# An Antibody Meets an Acylphosphatase: Which Side Chains Suit the Site?

Think about the chemical problem first. The surface we want to cover mixes grease with charge. Leucines such as L63, L64, L76, L77 and L78 offer hydrophobic patches, while the acids E8, E57, E67, E79 and E81 sit among them with two bases, R10 and R61. Polar Q60 and T56 lie on the helices. A binder has to bury the leucines without leaving those charges unanswered.

The target is a bacterial acylphosphatase, a small enzyme that hydrolyses acylphosphates. The binder is an antibody Fv, made of VH and VL. Everything here is computed, structures and rankings alike: a model judges each interface, and nothing has been measured. Residues are numbered sequentially along each chain.

Target sequence: MQGAVLIEARRIRVTGRVQGVGFRYFSCEQARRQGLLGWVQNEPDGAVTGWLQGNTEAVQRMLLWLEQGPDAARVLLLEVETCELDPGLQGFDIRR

Starting design: VH: EVQLVESGGGLVQPGGSLRLSCAASGFDVRYKEMHWVRQAPGKGLEWVASIRLTRGETSYADSVKGRFTISADTSKNTAYLQMNSLRAEDTAVYYCARKMVLFLDYWGQGTLVTVSS VL: DIQMTQSPSSLSASVGDRVTITCRASQSIRSYLAWYQQKPGKAPKLLIYSASSLYSGVPSRFSGSRSGTDFTLTISSLQPEDFATYYCQQYYSLPFTFGQGTKVEIK

Computed backbone of the complex, before any changes:
């Protein structure tokens, strides 16, 4: 029942016990179910970063999911920044 | 469970000061933005101030800039609103609220501040 | 600052009625709009975020929609516990701003 679909992009950084707990796998599954484009990636300092692009409502639902994370994770902080759309994204992937 | 409890309201004369407290439980104020929103008697809601400790950032509504200061004490898991140079138009119920991601999801029950002679 | 104009200021309806409340933003806020319910003497409670997403634990009779800068909260079948004042709020940019409220009274 919404009007025109609004597309947005967000860069994320997730801090806490978020590596080695399936965080990227489950995040990727969730993002794909919600029709999002982008990626998630482990950082050397223990954080997970990512890019979420798609329908504004789907992005916000995904962000709400990321605050909790999968059962094995302990999300301490989720940081979110607005980004310009990346027209080159074709799916949602786990990056090395 | 998330809970926010405000305190410190009361009756004060114009020009006076009060400090409001917002004691949080069920989450760590270090990692969530904390906001103050007020509601004058019989009126709507007005955003007042916010603090984001991870970035050292505070923001204020124009109506309170220079008079109010938001702060937090992580050891007590409590946010504060220091209100100076109070005016009659500052009379309101003051709510603290937590920002979840982008929106305010939990609110306290509020504390009444009355500014009158 | 982004102004939120809410209508009507009040309405009366019977249990079972469909109730519609509207809110207009003075400029684009995309879908960064929330709806709150406030009962007398209580804090606001979040109902809807992102214009149309139902917050956890909120009954499915509540729904939201957007058309441009016009936003609608709908209660599909009004219940006695829905007597309250409803506020829209934009969270696109600071300062956060609210509509002036709509008081829903049960006949």
């Amino acid at each position: 029942m919404q009007g025109a679909v609004l597309i947005e992009a967000r860069r994320i950084r997730v801090t806490g016990r978020v590596q080695g707990v399936g965080f990227r796998y489950f995040s990727c599954e969730q993002a794909r179910r919600q029709g999002l484009l982008g990626w998630v990636q482990n950082e050397p300092d223990g954080a997970v970063t990512g890019w979420l692009q798609g329908n504004t409502e789907a992005v916000q639902r995904m962000l709400l999911w990321l605050e909790q994370g999968p059962d094995a994770a302990r999300v301490l902080l989720l940081e979110v920044e607005t980004c310009e759309l990346d027209p080159g994204l074709q799916g949602f992937d786990i990056r090395r | 469970e998330v809970q926010l409890v405000e305190s410190g309201g009361g009756l004060v004369q114009p020009g006076g000061s009060l400090r409001l407290s917002c004691a949080a439980s069920g989450f760590d104020v270090r990692y969530k933005e904390m906001h103050w929103v007020r509601q004058a008697p019989g009126k709507g809601l007005e955003w007042v101030a916010s603090i984001r400790l991870t970035r050292g950032e505070t923001s204020y509504a124009d109506s309170v800039k220079g008079r109010f200061t938001i702060s937090a004490d992580t050891s007590k898991n409590t946010a504060y609103l220091q209100m100076n140079s109070l005016r009659a138009e500052d009379t309101a119920v003051y709510y603290c609220a937590r920002k979840m991601v982008l929106f305010l999801d939990y609110w306290g029950q509020g504390t009444l501040v009355t500014v009158s002679s | 600052d982004i102004q939120m104009t809410q209508s009507p200021s009040s309405l009366s309806a019977s249990v079972g009625d469909r109730v519609t409340i509207t809110c207009r933003a003075s400029q684009s806020i995309r879908s960064y709009l929330a709806w709150y319910q406030q009962k007398p003497g209580k804090a606001p409670k979040l109902l809807i975020y992102s214009a149309s997403s139902l917050y956890s634990g909120v009954p499915s009779r509540f729904s939201g929609s957007r058309s441009g800068t016009d936003f609608t909260l709908t209660i599909s079948s009004l219940q006695p516990e829905d007597f309250a004042t409803y506020y829209c709020q934009q969270y696109y940019s600071l300062p956060f701003t609210f509509g002036q409220g709509t008081k829903v009274e049960i006949k």

In this first parent, VH places K32 against the target's E67 as a salt bridge and lays its third CDR loop over L63, L64, Q60 and E67. VL reaches E8, R10, E57 and Q60, mostly through tyrosines and serines. Each trial changes the current parent, and a mutation is carried forward only if the variant ranks better.

## Trial 1: VL Y49H

Our first mutation swaps a framework tyrosine of VL for histidine, at the edge of the second CDR loop. It ranks worse, so the parent stays. In the parent, Y49 packs against the target's L64; in the variant, H49 only grazes that leucine. The likely reason is that histidine is smaller and more polar, a poorer partner for a greasy side chain.

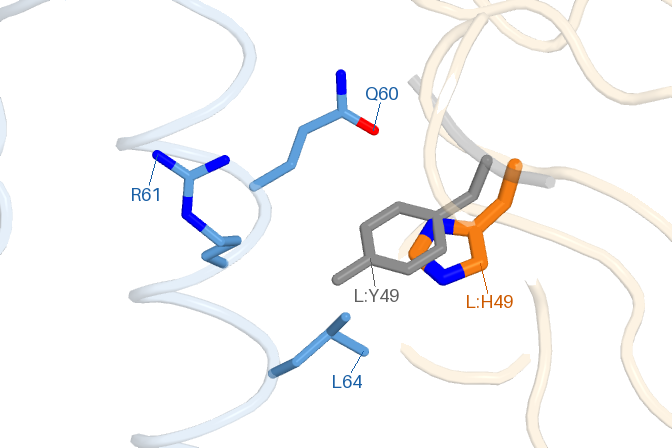
Close-up of VL Y49H, with the old side chain in gray, the new one in orange and the target's Q60, R61 and L64 in blue. In every panel, a dashed line is a polar contact in that particular model; only those that persist from model to model count as bonds in the text.

## Trial 2: VH L102R

Now we move to the third CDR loop of VH, where leucine becomes arginine. Predicted binding is far weaker, and the parent is kept. L102 packs on the target's Q60, but the model finds no placement for R102 that it trusts. Presumably a long, charged side chain is a poor substitute for a compact, greasy one here.

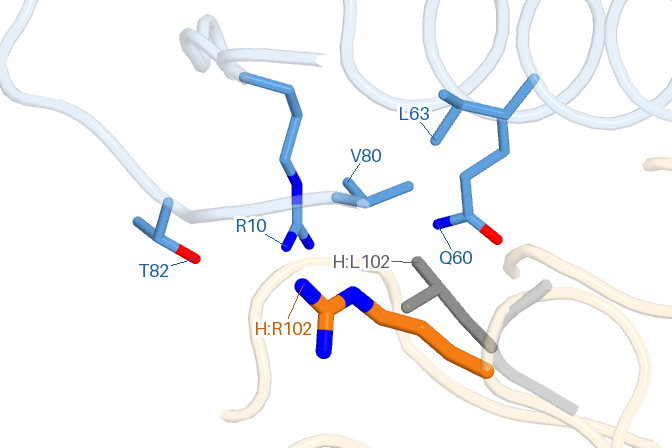
Close-up of VH L102R laid onto the parent's pose, with the target's R10, Q60, L63, V80 and T82.

## Trial 3: VH R52N

Here an arginine in the second CDR loop of VH becomes asparagine. The ranking hardly moves, and the parent remains. Neither R52 nor N52 holds a steady contact with the target, so it is plausible that losing the positive charge costs little at this position.

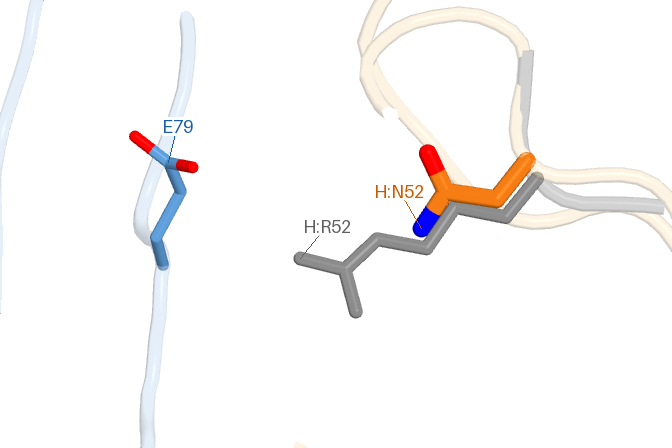
Close-up of VH R52N, with the target's E79.

## Trial 4: VH Y31L with VL S53L

Two mutations arrive together: Y31L in the first CDR loop of VH, and S53L in the second CDR loop of VL. The pair comes out level with the parent, which is not replaced. L31 still packs on the target's L76 and L77, as Y31 does. Over on VL, S53 gives up its hydrogen bond to E57, and L53 packs on E57 and R61 instead. VH T54 also loses its packing on L77. Perhaps these gains and losses roughly cancel, but the pair cannot tell us what either mutation does alone.

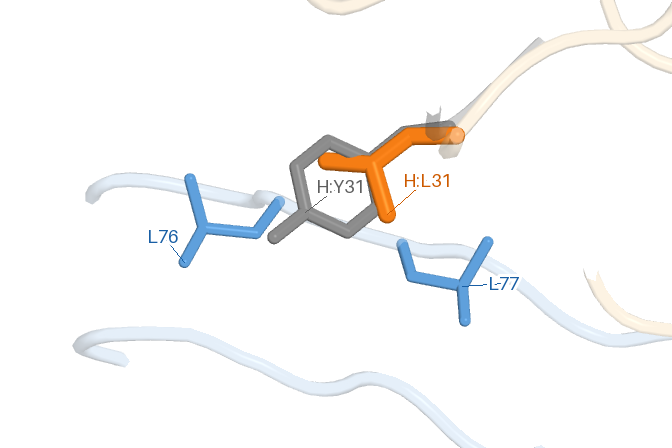
Close-up of VH Y31L, one of the trial's two mutations, with the target's L76 and L77.

## Trial 5: VL S50I

Staying in the second CDR loop of VL, we turn a small polar serine into isoleucine. This one ranks better and becomes the new parent. S50 hydrogen-bonds to the target's Q60 and packs on it. I50 loses that bond but packs across E57, Q60 and R61, so the wider greasy contact probably outweighs the lost polar one.

The rest of the interface shifts too. The backbone of VH V101 gains a hydrogen bond to E67, V101 also packs on L78, and L102 reaches L64. In exchange, VH Y31 loses L77, and VL S52 loses its hydrogen bond to E57.

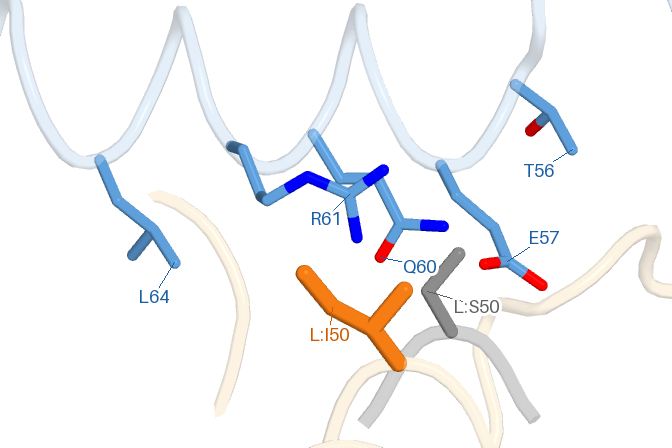
Close-up of VL S50I, with the target's T56, E57, Q60, R61 and L64.

## Trial 6: VL Y91W

What happens if a tyrosine in the third CDR loop of VL becomes tryptophan? The modelled interaction gets much weaker, and the S50I parent stands. Y91 hydrogen-bonds to the target's Q60, while W91 has no reliable placement at all. Both side chains are aromatic, so the trouble may lie in tryptophan's greater bulk or its missing hydroxyl.

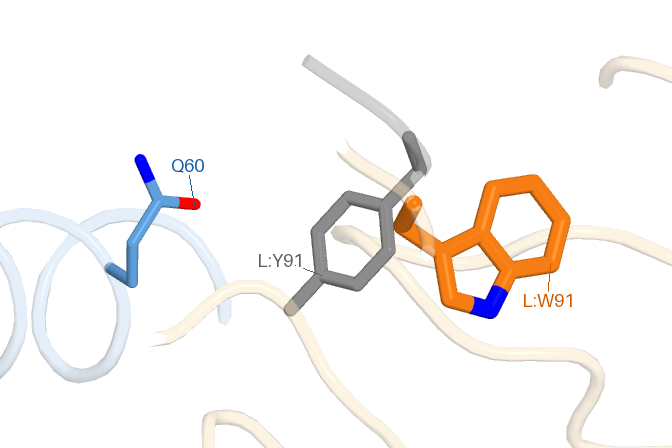
Close-up of VL Y91W, with the target's Q60.

## Trial 7: VH F103E with VL R30N

This pair puts glutamate in the third CDR loop of VH and asparagine in the first CDR loop of VL. It falls far behind in the prediction, leaving the parent unchanged. In the parent, F103 packs on the target's L64, while R30 packs on L6 and T56 and forms a salt bridge with E8. Neither replacement is placed with confidence. One mutation sets an acid against grease and the other removes a positive charge facing an acid, so either could plausibly hurt, and the trial cannot separate them.

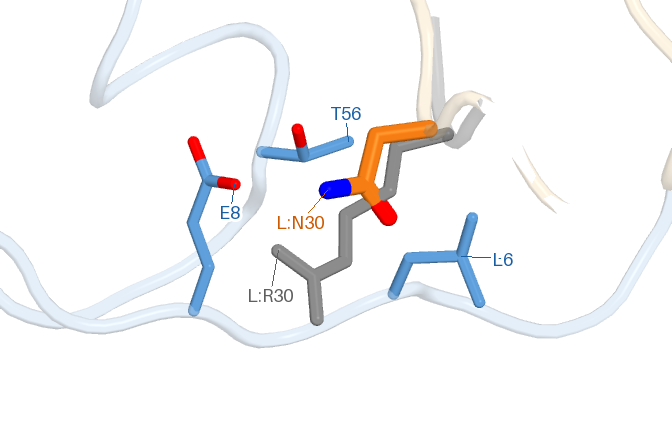
Close-up of VL R30N, one of the trial's two mutations, laid onto the parent's pose with the target's L6, E8 and T56.

## Trial 8: VL Y92E

Next door to Y91, another tyrosine becomes glutamate. Predicted binding drops sharply, and the parent holds its place. Curiously, neither Y92 nor E92 keeps a steady contact with the target. The visible losses are on VH: V101 gives up its backbone hydrogen bond to E67 and its packing on L78, and L102 no longer packs on L64. VL Y32 does gain packing on T56. These contacts show what changes, but not why a mutation at position 92 should cause it.

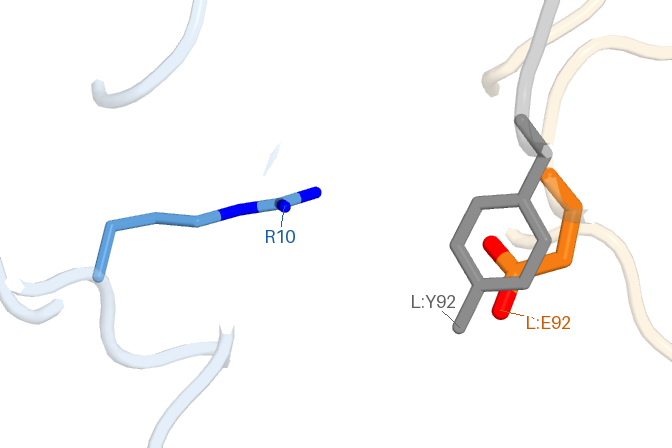
Close-up of VL Y92E, with the target's R10.

## Trial 9: VL S31T with VL S52R

Both mutations are in VL: S31T in the first CDR loop and S52R in the second. Together they come out ahead in the prediction, and the double mutant is our new parent. S31 hydrogen-bonds to the target's E57 and packs on it, with a backbone hydrogen bond to Q60. T31 instead hydrogen-bonds to T56 and Q60, and packs on T56 and E57.

At position 52, serine merely brushes E57, whereas arginine packs on it and forms a salt bridge, despite sitting close to the like-charged R61. Pairing a base with that acid is a reasonable explanation, though the two mutations share the credit.

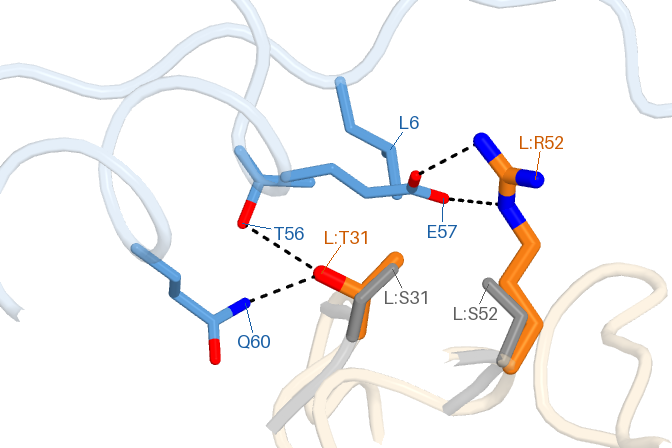
Close-up of VL S31T and S52R, with the target's L6, T56, E57 and Q60.

## Trial 10: VH F103L with VL Y32L

Two aromatic residues become leucines, one on each chain. The variant ranks far worse, so the parent goes on unchanged. F103 packs on the target's L64. Y32 hydrogen-bonds to E8 and R10, and packs on both as well as on Q60. The model places neither leucine confidently. Leucine cannot make a side-chain hydrogen bond, which may matter at position 32, but the share of each mutation stays unknown.

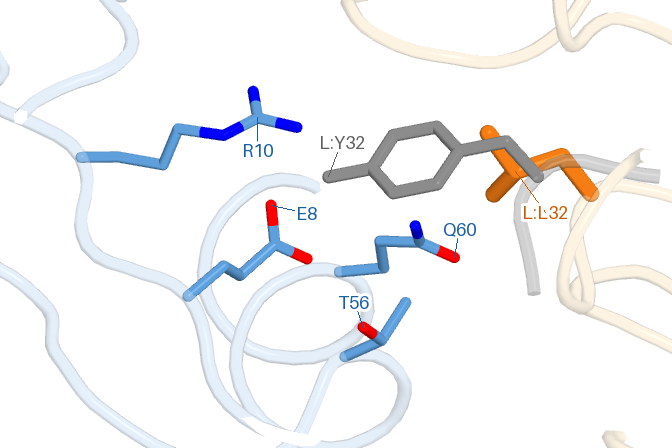
Close-up of VL Y32L, one of the trial's two mutations, with the target's E8, R10, T56 and Q60.

## Trial 11: VH V101Y

A valine in the third CDR loop of VH becomes tyrosine. The modelled interaction gets far weaker, and the parent survives. V101 packs on the target's L63, L64, E67 and L78, and its backbone hydrogen-bonds to E67. Y101 has no trustworthy pose. With so many neighbours around the valine, the likeliest problem is size.

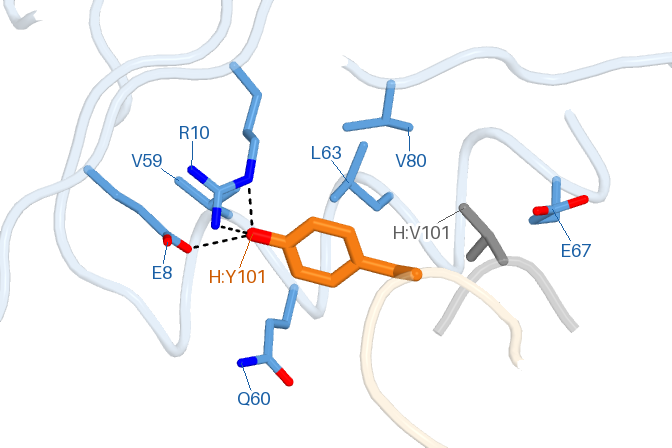
Close-up of VH V101Y, with the target's E8, R10, V59, Q60, L63, E67 and V80.

## Trial 12: VL T31I with VL R52N

We return to the two VL positions from trial 9, now changing threonine to isoleucine and arginine to asparagine. Predicted binding is far weaker, and the parent keeps T31 and R52. Those residues supply hydrogen bonds to the target's T56 and Q60 and a salt bridge to E57; neither replacement settles into a confident position. Isoleucine has no hydroxyl and asparagine no charge, so both may contribute.

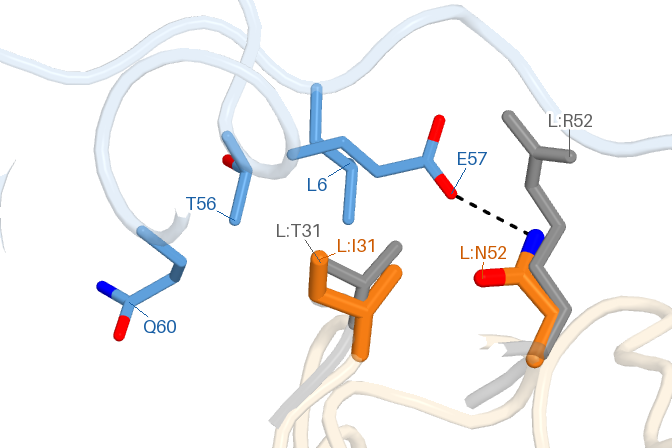
Close-up of VL T31I and R52N, with the target's T56, E57, Q60 and L6.

## Trial 13: VH M100S

Methionine, at the start of the VH loop that carries V101 and F103, becomes serine. The variant ranks better and takes over as the parent. M100 packs on the target's E67, while S100 just skims L64 and E67. Contact is lost, yet the prediction improves, and the listed contacts do not explain it.

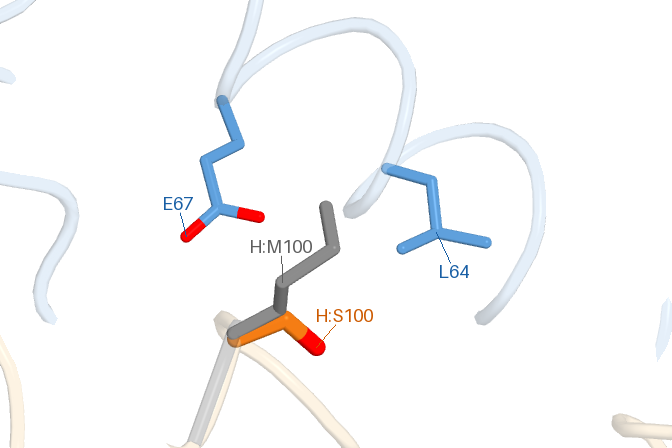
Close-up of VH M100S, with the target's L64 and E67.

## Trial 14: VH V101L with VL Y32Q

Another cross-chain pair: valine to leucine in VH, tyrosine to glutamine in VL. It lands far behind the parent, which stays. V101 still has its four packing partners and its backbone hydrogen bond to E67; Y32 still bonds to E8 and R10. Neither new side chain gets a confident placement. Leucine is only slightly larger than valine, and glutamine is polar but not aromatic, so either change could be at fault.

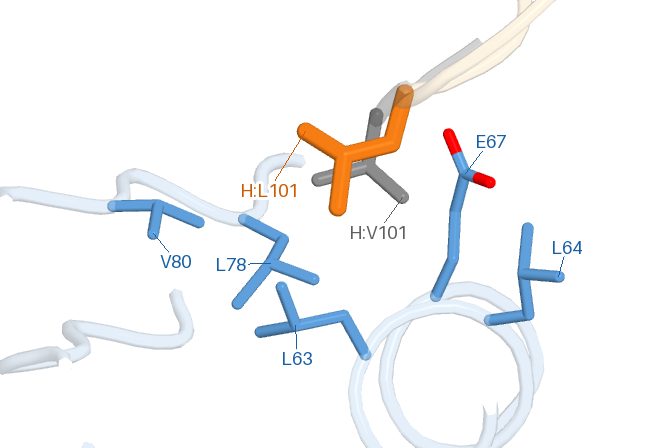
Close-up of VH V101L, one of the trial's two mutations, with the target's L63, L64, E67, L78 and V80.

## Trial 15: VL Y91D

Position 91 comes up again, this time with tyrosine changed to aspartate. The prediction falls steeply, and the parent is retained. D91 has no steady contact with the target, so the hydrogen bond to Q60 is gone, probably because aspartate is too short to replace tyrosine. Nearby, T31 loses its hydrogen bond to T56 and R52 its packing on E57, while R30 gains a hydrogen bond to the backbone of I7.

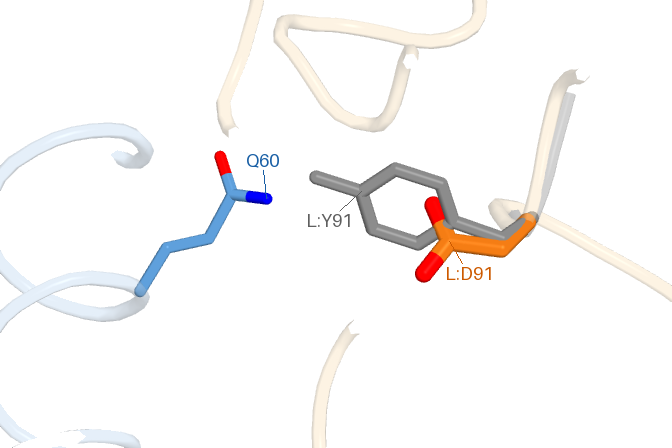
Close-up of VL Y91D, with the target's Q60.

## What this target wants from a binder

The overall best is the parent from trial 13, carrying S50I, S31T and S52R in VL and M100S in VH. Its predicted binding is far stronger than the starting design's.

Final design: VH: EVQLVESGGGLVQPGGSLRLSCAASGFDVRYKEMHWVRQAPGKGLEWVASIRLTRGETSYADSVKGRFTISADTSKNTAYLQMNSLRAEDTAVYYCARKSVLFLDYWGQGTLVTVSS VL: DIQMTQSPSSLSASVGDRVTITCRASQSIRTYLAWYQQKPGKAPKLLIYIARSLYSGVPSRFSGSRSGTDFTLTISSLQPEDFATYYCQQYYSLPFTFGQGTKVEIK

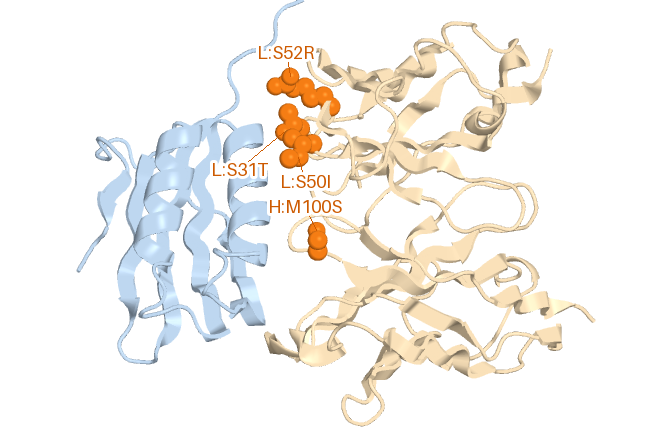
The whole final complex, with the target in pale blue, the binder in pale orange and the side chains that differ from the start as orange spheres.

On VH, the predictions favor a compact, greasy third CDR loop. Keep valine at 101, where tyrosine alone ranks far worse and leucine fails in a pair. Keep leucine at 102 and avoid arginine there. Phenylalanine at 103 looks worth keeping against L64, but both of its replacements were tested alongside other mutations. Serine is favored over methionine at 100, for reasons the contacts leave open.

On VL, position 50 favors greasy isoleucine over serine. Position 91 favors tyrosine, since both tryptophan and aspartate rank far worse. Tyrosine is also favored at 49, over histidine, and at 92, over glutamate, although Y92 itself touches nothing steadily. Threonine at 31 with arginine at 52 is a favored pair, not two proven separate gains. Tyrosine at 32 and arginine at 30 also look valuable, with the same caution about paired mutations.

The charges deserve matching: in the final model, VH K32 meets E67, VH R55 meets E79 and E81, VL R30 meets E8, and VL R52 meets E57. The general advice is to answer the target's acids with bases, cover its leucines with well-fitted grease, and be wary of adding bulk or charge where a side chain already fits closely.